A minibinder for a siderophore-interacting protein

The target was a siderophore-interacting protein from Actinomycetes.

Target sequence: MSRTGHRPGHLERIEEVLAGHRPEKVRYPIRVRRTEVVRTTTVGAGLLRVTLGGPGTEGFEAHSPIDHVKLLFPEPDGSLRLPEPDGDLLKWPRPAPTSREYTVRRYDPEAGEIDIDIAPHEGGLASDWAQRVRPGAVLHVAGPPGDMQDG

Starting binder sequence: GITYYIDPGSPNNYYILRRLRNVLRGDEPGLTPADFDLFLYDPKTGEYVKITFDEAIDKLLEYLEAQ

A model of the two together, with the target as the first chain:
Amino acid sequence: MSRTGHRPGHLERIEEVLAGHRPEKVRYPIRVRRTEVVRTTTVGAGLLRVTLGGPGTEGFEAHSPIDHVKLLFPEPDGSLRLPEPDGDLLKWPRPAPTSREYTVRRYDPEAGEIDIDIAPHEGGLASDWAQRVRPGAVLHVAGPPGDMQDG
Amino acid sequence: GITYYIDPGSPNNYYILRRLRNVLRGDEPGLTPADFDLFLYDPKTGEYVKITFDEAIDKLLEYLEAQ
């Protein structure tokens, strides 16, 4: 199906729409946070809702349009390569840690809780993790990104 | 992988479309359309439905152009 095609006219329309709807830039310091799983629940459509809490959620800002975070996972050998703060950005190790990027579904500042909804599918790293994880498990979360650089 | 949830009127829609545009342009080394799991909110059912990369582009264009 040409739906996956990248004809010049199709891309030009995408560019025109983006140019016409560019939001005001919003800048935040990008952080890596050590969070803890509070609970997992099944929500509509069979999604696994992982609720993250703990002191590492302090100051998390769920600002539209930046409601995406990277979940950072240990490597198979157990090592975890975390980025470090570098001003308002992160300095990433080489190689970068295994990560999966997800929309933040909800942030509750009073409870200090961040909800990530994960669609289960076989062979998905985050999906498999979410199905096995128990309360108290640690998850490192990078983001949300500020106004991301134009590509 | 990358998983995005697409809602009507969400300010995230601009940034999602921009990311998908970058993949189409080849500006995301190592990413292809197959690296994205894209879910569209269906207001009739209240559920998210997995859609294709091209379907997501079409919906994001529609949503951004609606007011």
């Amino acid at each position: 199906m040409s739906r996956t095609g990248h004809r010049p006219g199709h891309l030009e329309r995408i560019e025109e729409v983006l140019a016409g709807h560019r939001p005001e830039k919003v800048r935040y310091p990008i952080r890596v946070r050590r969070t803890e799983v509070v609970r997992t629940t099944t929500v509509g459509a069979g999604l696994l809702r992982v609720t993250l809490g703990g002191p590492g959620t302090e100051g998390f800002e769920a600002h539209s349009p930046i409601d995406h975070v990277k979940l950072l996972f240990p490597e198979p050998d157990g090592s975890l390569r975390l980025p470090e703060p570098d001003g308002d950005l992160l300095k990433w190790p080489r190689p970068a840690p295994t990560s999966r990027e997800y929309t933040v579904r909800r942030y509750d500042p009073e409870a200090g809780e961040i909800d990530i909804d994960i669609a289960p599918h076989e062979g998905g790293l985050a999906s498999d993790w979410a199905q096995r994880v128990r309360p108290g498990a640690v998850l490192h979360v990078a983001g949300p990104p500020g106004d991301m650089q134009d590509g | 992988g990358i998983t995005y949830y697409i809602d009507p009127g969400s300010p995230n829609n601009y940034y999602i479309l921009r990311r998908l545009r970058n993949v189409l342009r080849g500006d995301e080394p190592g990413l292809t359309p197959a690296d994205f799991d894209l879910f569209l909110y269906d207001p009739k059912t209240g559920e998210y439905v997995k859609i294709t990369f091209d379907e997501a582009i079409d919906k994001l264009l529609e949503y951004l152009e609606a007011q």

All structures and effects came from computational predictions, and none was measured.

1. The first candidate carried p.Tyr5Ile in the binder's first strand, where tyrosine made a backbone hydrogen bond to target Thr103 and both touched and hydrogen-bonded to target Asp117. The change was predicted to boost binding, and this design became the baseline. Ile5 rested against target Arg105 and binder Tyr15 reached target Asp67, although binder Gly1 and Tyr4 lost hydrogen bonds to target Glu101. Isoleucine favors strand geometry and may have fitted well against the hydrocarbon stem of the arginine.

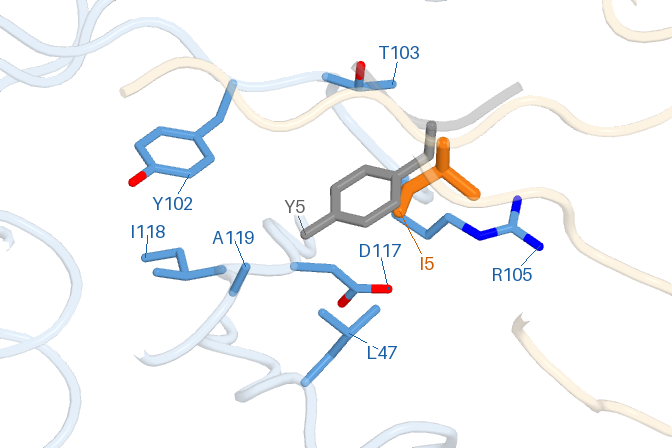
The p.Tyr5Ile site, with the old side chain in gray, the new one in orange, and target residues including Thr103, Arg105 and Asp117 in blue. Here and below, any dashes link polar atoms that lie close in one sampled model; the text follows the consensus of the predictions, so the two can differ.

2. In the binder's second helix, p.Leu61Phe replaced a leucine lying against target Arg13, Ile14 and Val17. The candidate ranked level with the baseline, so leucine stayed. The ring kept all three partners and added target His10, while binder Glu65 lost touch with target Val17. Leucine probably covered the useful part of this patch already.

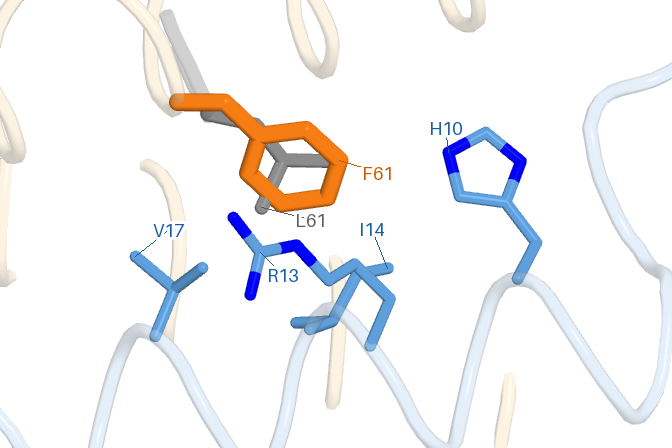
The p.Leu61Phe change beside target His10, Arg13, Ile14 and Val17.

3. The change p.Arg21Phe removed an arginine in the binder's first helix that lay along target Leu11, Ile14, Glu15 and Leu18 and formed a salt bridge with that glutamate. Predicted binding was essentially unaltered, and the change was dropped. Phenylalanine touched the same residues, but the salt bridge disappeared, as did the one from binder Arg25 to target Glu15. Nonpolar contact may have compensated for the lost charge pairs.

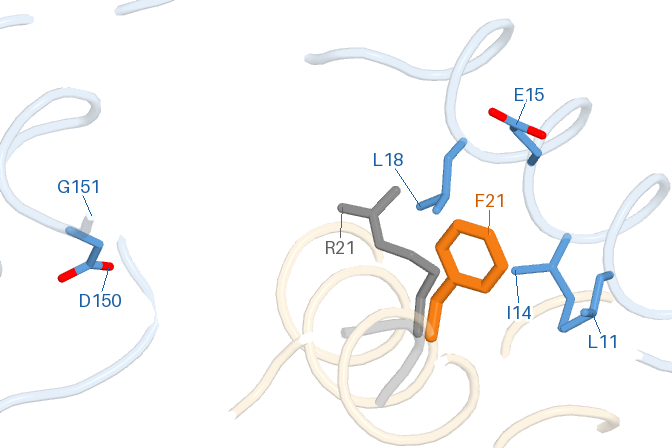
Target Leu11, Ile14, Glu15 and Leu18 around p.Arg21Phe.

4. One helical turn along, p.Arg25Tyr replaced a binder residue that touched target Leu11 and paired with the charge of target Glu15. This candidate ranked neither higher nor lower and was set aside. Tyrosine contacted both residues, hydrogen-bonded to the glutamate and also engaged target Arg3. The new contacts seemed to be worth about as much as the salt bridge they replaced.

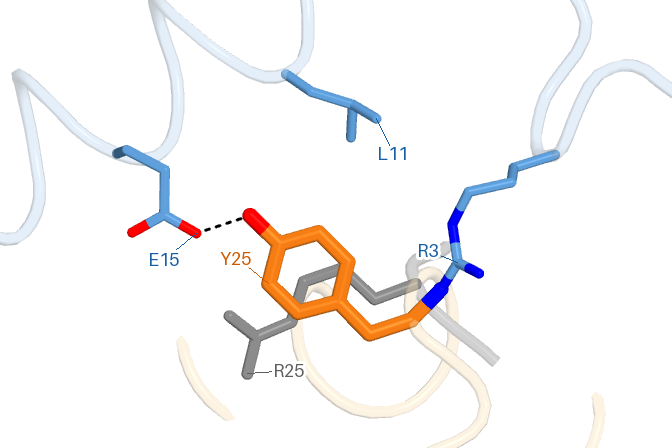
The p.Arg25Tyr change with target Arg3, Leu11 and Glu15.

5. Two changes in the first helix came together, p.Ile16Val and p.Arg25Gln. Binder Ile16 had no consistent partner, whereas Arg25 met target Leu11 and Glu15. The predicted stability of the complex stayed much the same, and neither was kept. Val16 grazed target His68, and Gln25 retained both of the arginine's partners, now with a hydrogen bond to the glutamate. As with tyrosine, a neutral donor appeared sufficient there.

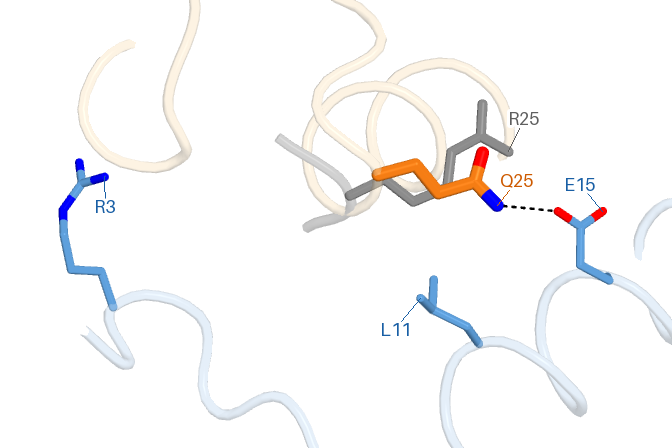
The p.Arg25Gln change near target Arg3, Leu11 and Glu15.

6. At the binder's amino terminus, p.Gly1Gln added a side chain to a residue that only brushed target Arg100 and Glu101. The ranking held steady, so glycine remained. Glutamine made the same marginal contacts, although binder Tyr4 regained its hydrogen bond to target Glu101. A side chain at the end of the chain may have been too mobile to contribute.

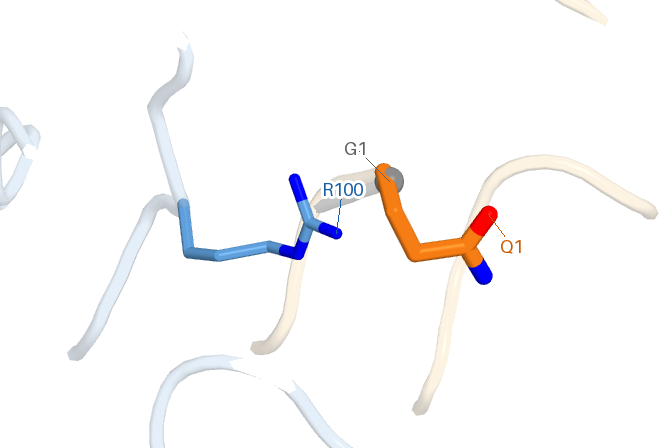
The p.Gly1Gln change near target Arg100, with the old binder superimposed on the new pose.

7. With p.Ile5Asp, an acidic residue replaced the binder isoleucine resting on target Arg105. The change was predicted to destabilize the complex greatly and was rejected. Asp5 formed a salt bridge with that arginine, but binder Asp7 lost its own bridge to it. The pose shifted, separating binder Thr3 from target Tyr102 and binder Tyr4 from target His68. Aspartate, a poor strand former with little nonpolar surface, probably disturbed the strand while merely taking over an existing charge pair.

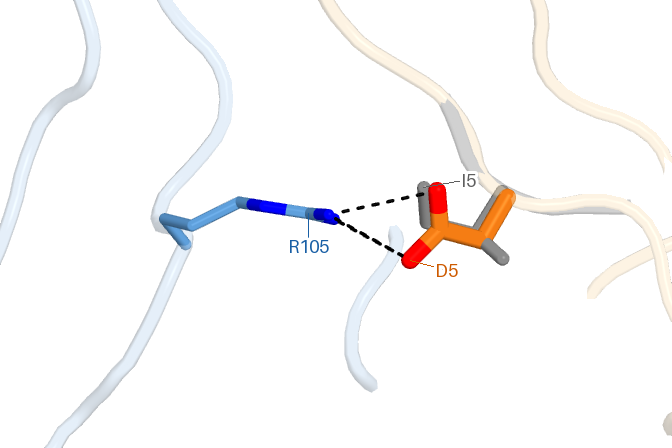
The p.Ile5Asp change and target Arg105, with the old binder superimposed on the new pose.

8. The change p.Val23Ala shortened a residue in the binder's first helix that had no lasting contact with the target. It was predicted to leave binding about the same and was not adopted. Alanine likewise found no partner, suggesting that this side chain mattered little to recognition.

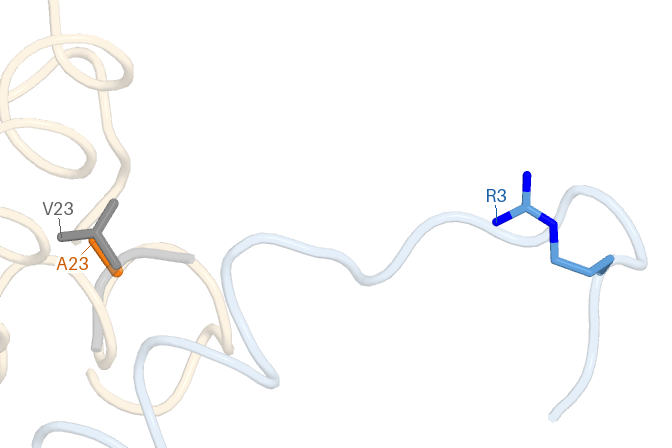
The p.Val23Ala site with target Arg3.

9. This candidate combined p.Pro33Tyr, at a binder loop position with no regular partner, and p.Phe39Tyr, at a second-strand position touching target Leu47 and Ala119. It ranked alongside the baseline, which was retained. Tyr33 reached target Arg3 and Tyr39 added target Ala45, but other contacts lapsed, including that of binder Tyr4 with target His68. Gains and losses may have cancelled, though the two changes could not be assessed separately.

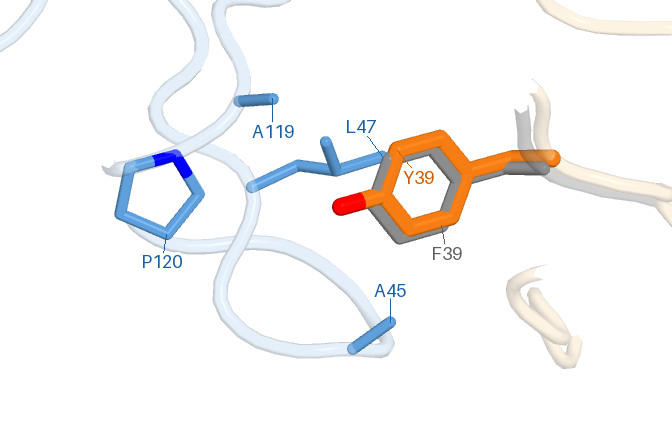
Target Ala45, Leu47, Ala119 and Pro120 around p.Phe39Tyr.

10. In the binder's second helix, p.Asp58His replaced an aspartate that skimmed target His10. No appreciable effect on binding was predicted, and aspartate stayed. The new histidine made no persistent target contact and the remaining contacts were unchanged, consistent with a peripheral position.

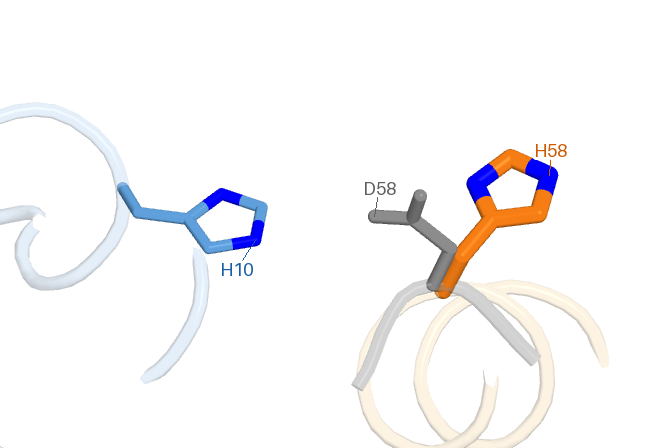
The p.Asp58His site and target His10.

11. The change p.Arg18Ile altered a residue in the binder's first helix that leaned on target Leu18 and hydrogen-bonded to the backbone of target Gln149. The candidate ranked far lower and was discarded. It could not be placed reliably on the target, so its contacts were unknown. A short, branched, nonpolar side chain presumably could not replace arginine's combination of reach and hydrogen bonding.

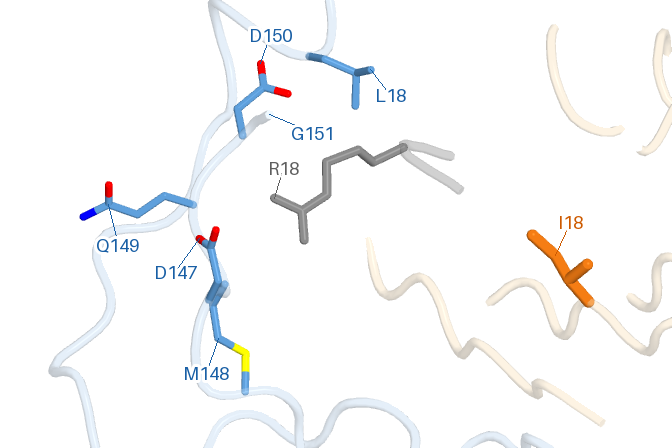
The p.Arg18Ile variant overlaid on the earlier pose, with target Leu18 and Asp147 through Gly151.

12. Farther along that helix, p.Leu24Asp replaced a binder leucine in only glancing contact with target Leu11 and Ile14. It was predicted to diminish binding severely, and leucine was kept. No dependable bound arrangement emerged, and the faint original contacts did not explain so large a loss. A charge beside nonpolar target residues may have been costly, or aspartate may have disrupted the binder's own helix and packing.

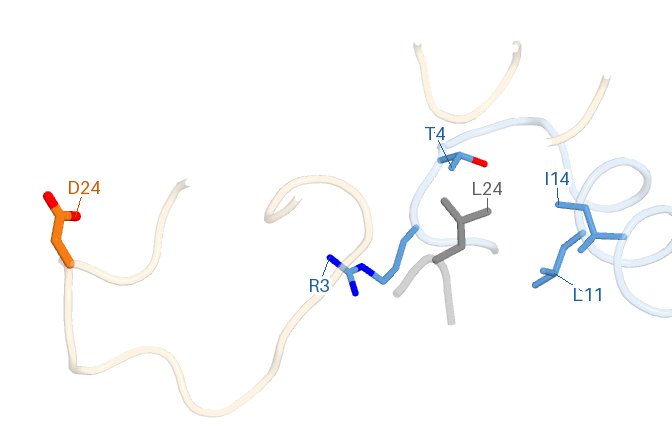
The p.Leu24Asp variant overlaid on the earlier pose, with target Arg3, Thr4, Leu11 and Ile14.

13. The changes p.Leu31Phe and p.Ile57Glu were tested jointly. Binder Leu31 lay in a loop without a stable target contact, while Ile57, in the second helix, touched target His10 and Ile14. The pair left the ranking about where it was and was not carried forward. Phe31 found no partner, but Glu57 formed salt bridges with target Arg3 and Arg7 and a hydrogen bond with target His10. These may only have offset the lost contact with target Ile14 and the cost of stripping water from charged groups.

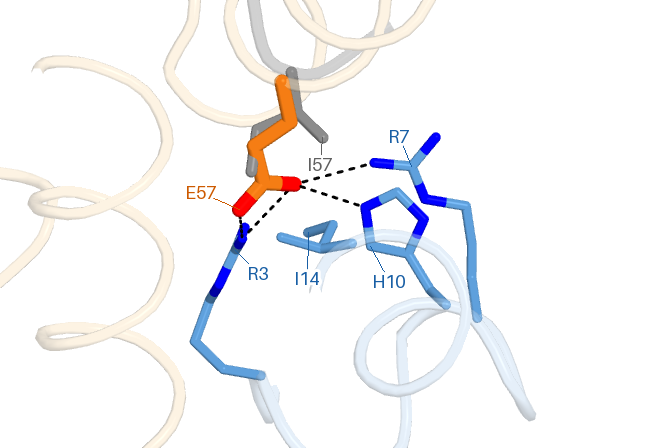
The p.Ile57Glu change among target Arg3, Arg7, His10 and Ile14.

14. In the binder's third strand, p.Tyr48Glu removed a tyrosine that covered target Val43, Gly44 and Leu47 and hydrogen-bonded to target Arg49, Arg105 and Asp117. The change was predicted to destabilize the complex, so the baseline stood. Glutamate still touched target Leu47 and made a salt bridge with target Arg105, but it sat close to the negative charge of target Asp117. Repulsion and the loss of the ring's coverage probably outweighed the new bridge.

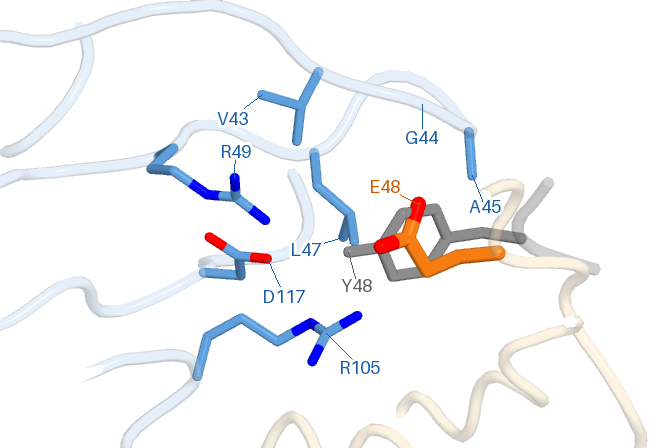
Target Val43, Gly44, Leu47, Arg49, Arg105 and Asp117 around p.Tyr48Glu.

15. This candidate joined p.Arg25Lys with p.Phe39Trp. Binder Arg25 had engaged target Leu11 and Glu15, and binder Phe39 had rested on target Leu47 and Ala119. Together the changes were predicted to stabilize the complex, and both entered the baseline. Lysine preserved the arginine's contacts, including the salt bridge, while tryptophan extended to target Ala45. Binder Gly1 and Tyr4 recovered their hydrogen bonds to target Glu101, and binder Ile5 settled against target Thr103. Better seating of the first strand was a plausible cause, but neither change was tested alone, and reaching target Ala45 had brought no gain in candidate 9.

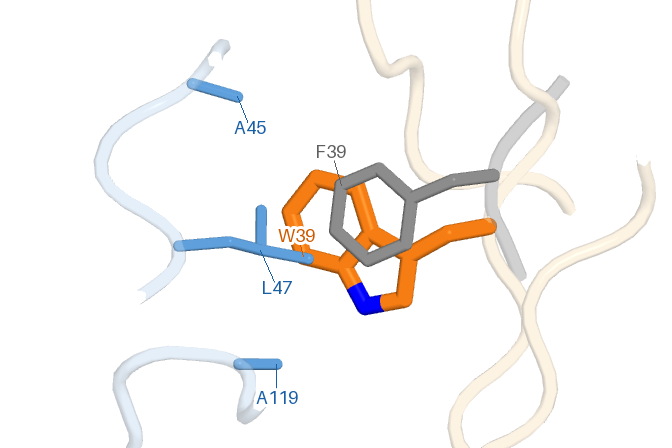
The p.Phe39Trp change beside target Ala45, Leu47 and Ala119.

16. The change p.Arg21Asn shortened the binder side chain that spanned target Leu11, Ile14, Glu15 and Leu18 and paired with the glutamate's charge. The candidate ranked about equal to the baseline, and arginine remained. Asparagine kept only contact with target Ile14 and a hydrogen bond to target Glu15. Taken with the phenylalanine result, this suggested that neither the salt bridge nor broad coverage was essential here.

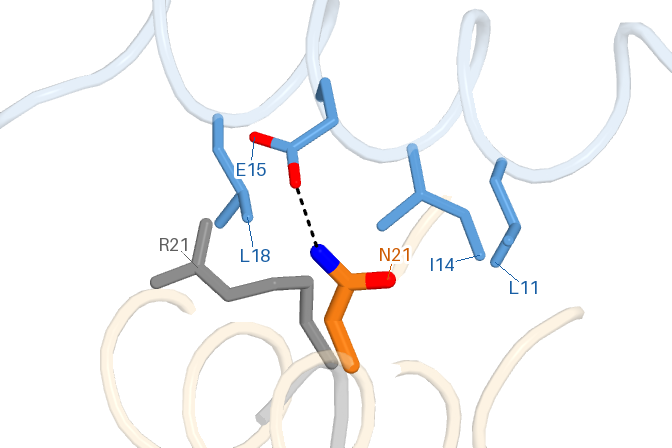
The p.Arg21Asn change facing target Leu11, Ile14, Glu15 and Leu18.

17. In the binder's first strand, p.Thr3His replaced a threonine that touched target Tyr102 and paired, backbone to backbone, with target Glu101 and Thr103. The candidate ranked higher and became the baseline. Histidine kept the same interactions, while binder Asn12 lost contact with target Ile66 and binder Asp37 lost a hydrogen bond to target His121. The contacts did not account for the gain, although the imidazole ring may have fitted better against the target tyrosine.

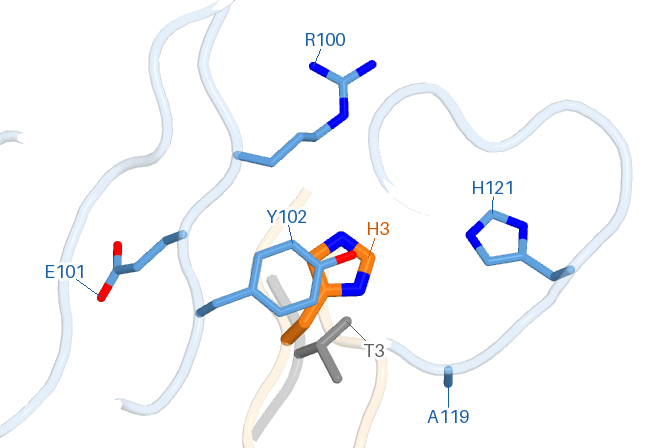
Target Arg100, Glu101, Tyr102, Ala119 and His121 around p.Thr3His.

Candidate 17 was the best design overall. Carrying p.Thr3His, p.Tyr5Ile, p.Arg25Lys and p.Phe39Trp, it ranked far higher than the starting binder, and its interface was predicted with confidence.

Final binder sequence: GIHYIIDPGSPNNYYILRRLRNVLKGDEPGLTPADFDLWLYDPKTGEYVKITFDEAIDKLLEYLEAQ

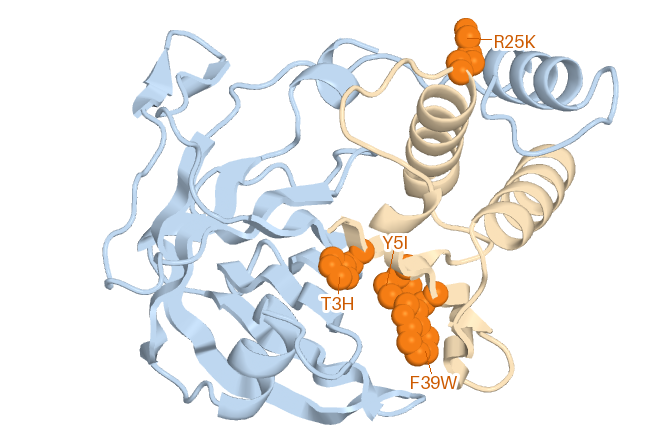
The whole final complex, with the target in pale blue, the binder in pale orange, and side chains that differ from the start as orange spheres.

The predictions favored a binder whose first strand paired with the target backbone at Glu101 and Thr103, with histidine at binder position 3 and a nonpolar, strand-forming isoleucine at position 5. Salt bridges from binder Asp7 to target Arg105 and from binder Arg19 to target Glu101 accompanied this pairing, though neither residue was varied. Nearby, aromatic side chains suited the surface around target Leu47: tyrosine at binder position 48 and tryptophan at 39, the latter tested only together with lysine at 25.

The other main modelled surface was the target helix bearing Leu11, Ile14, Val17 and Leu18, covered by binder Tyr14, Leu17, Ile57, Leu61 and Leu64. Here the predictions favored keeping a long hydrogen-bond donor, arginine, at binder position 18 and a nonpolar leucine at 24, whereas positions 21 and 25 accepted varied chemistry. They disfavored isoleucine at binder position 18 and acidic residues at 5, 24 and 48, even where the acid gained a salt bridge with target Arg105.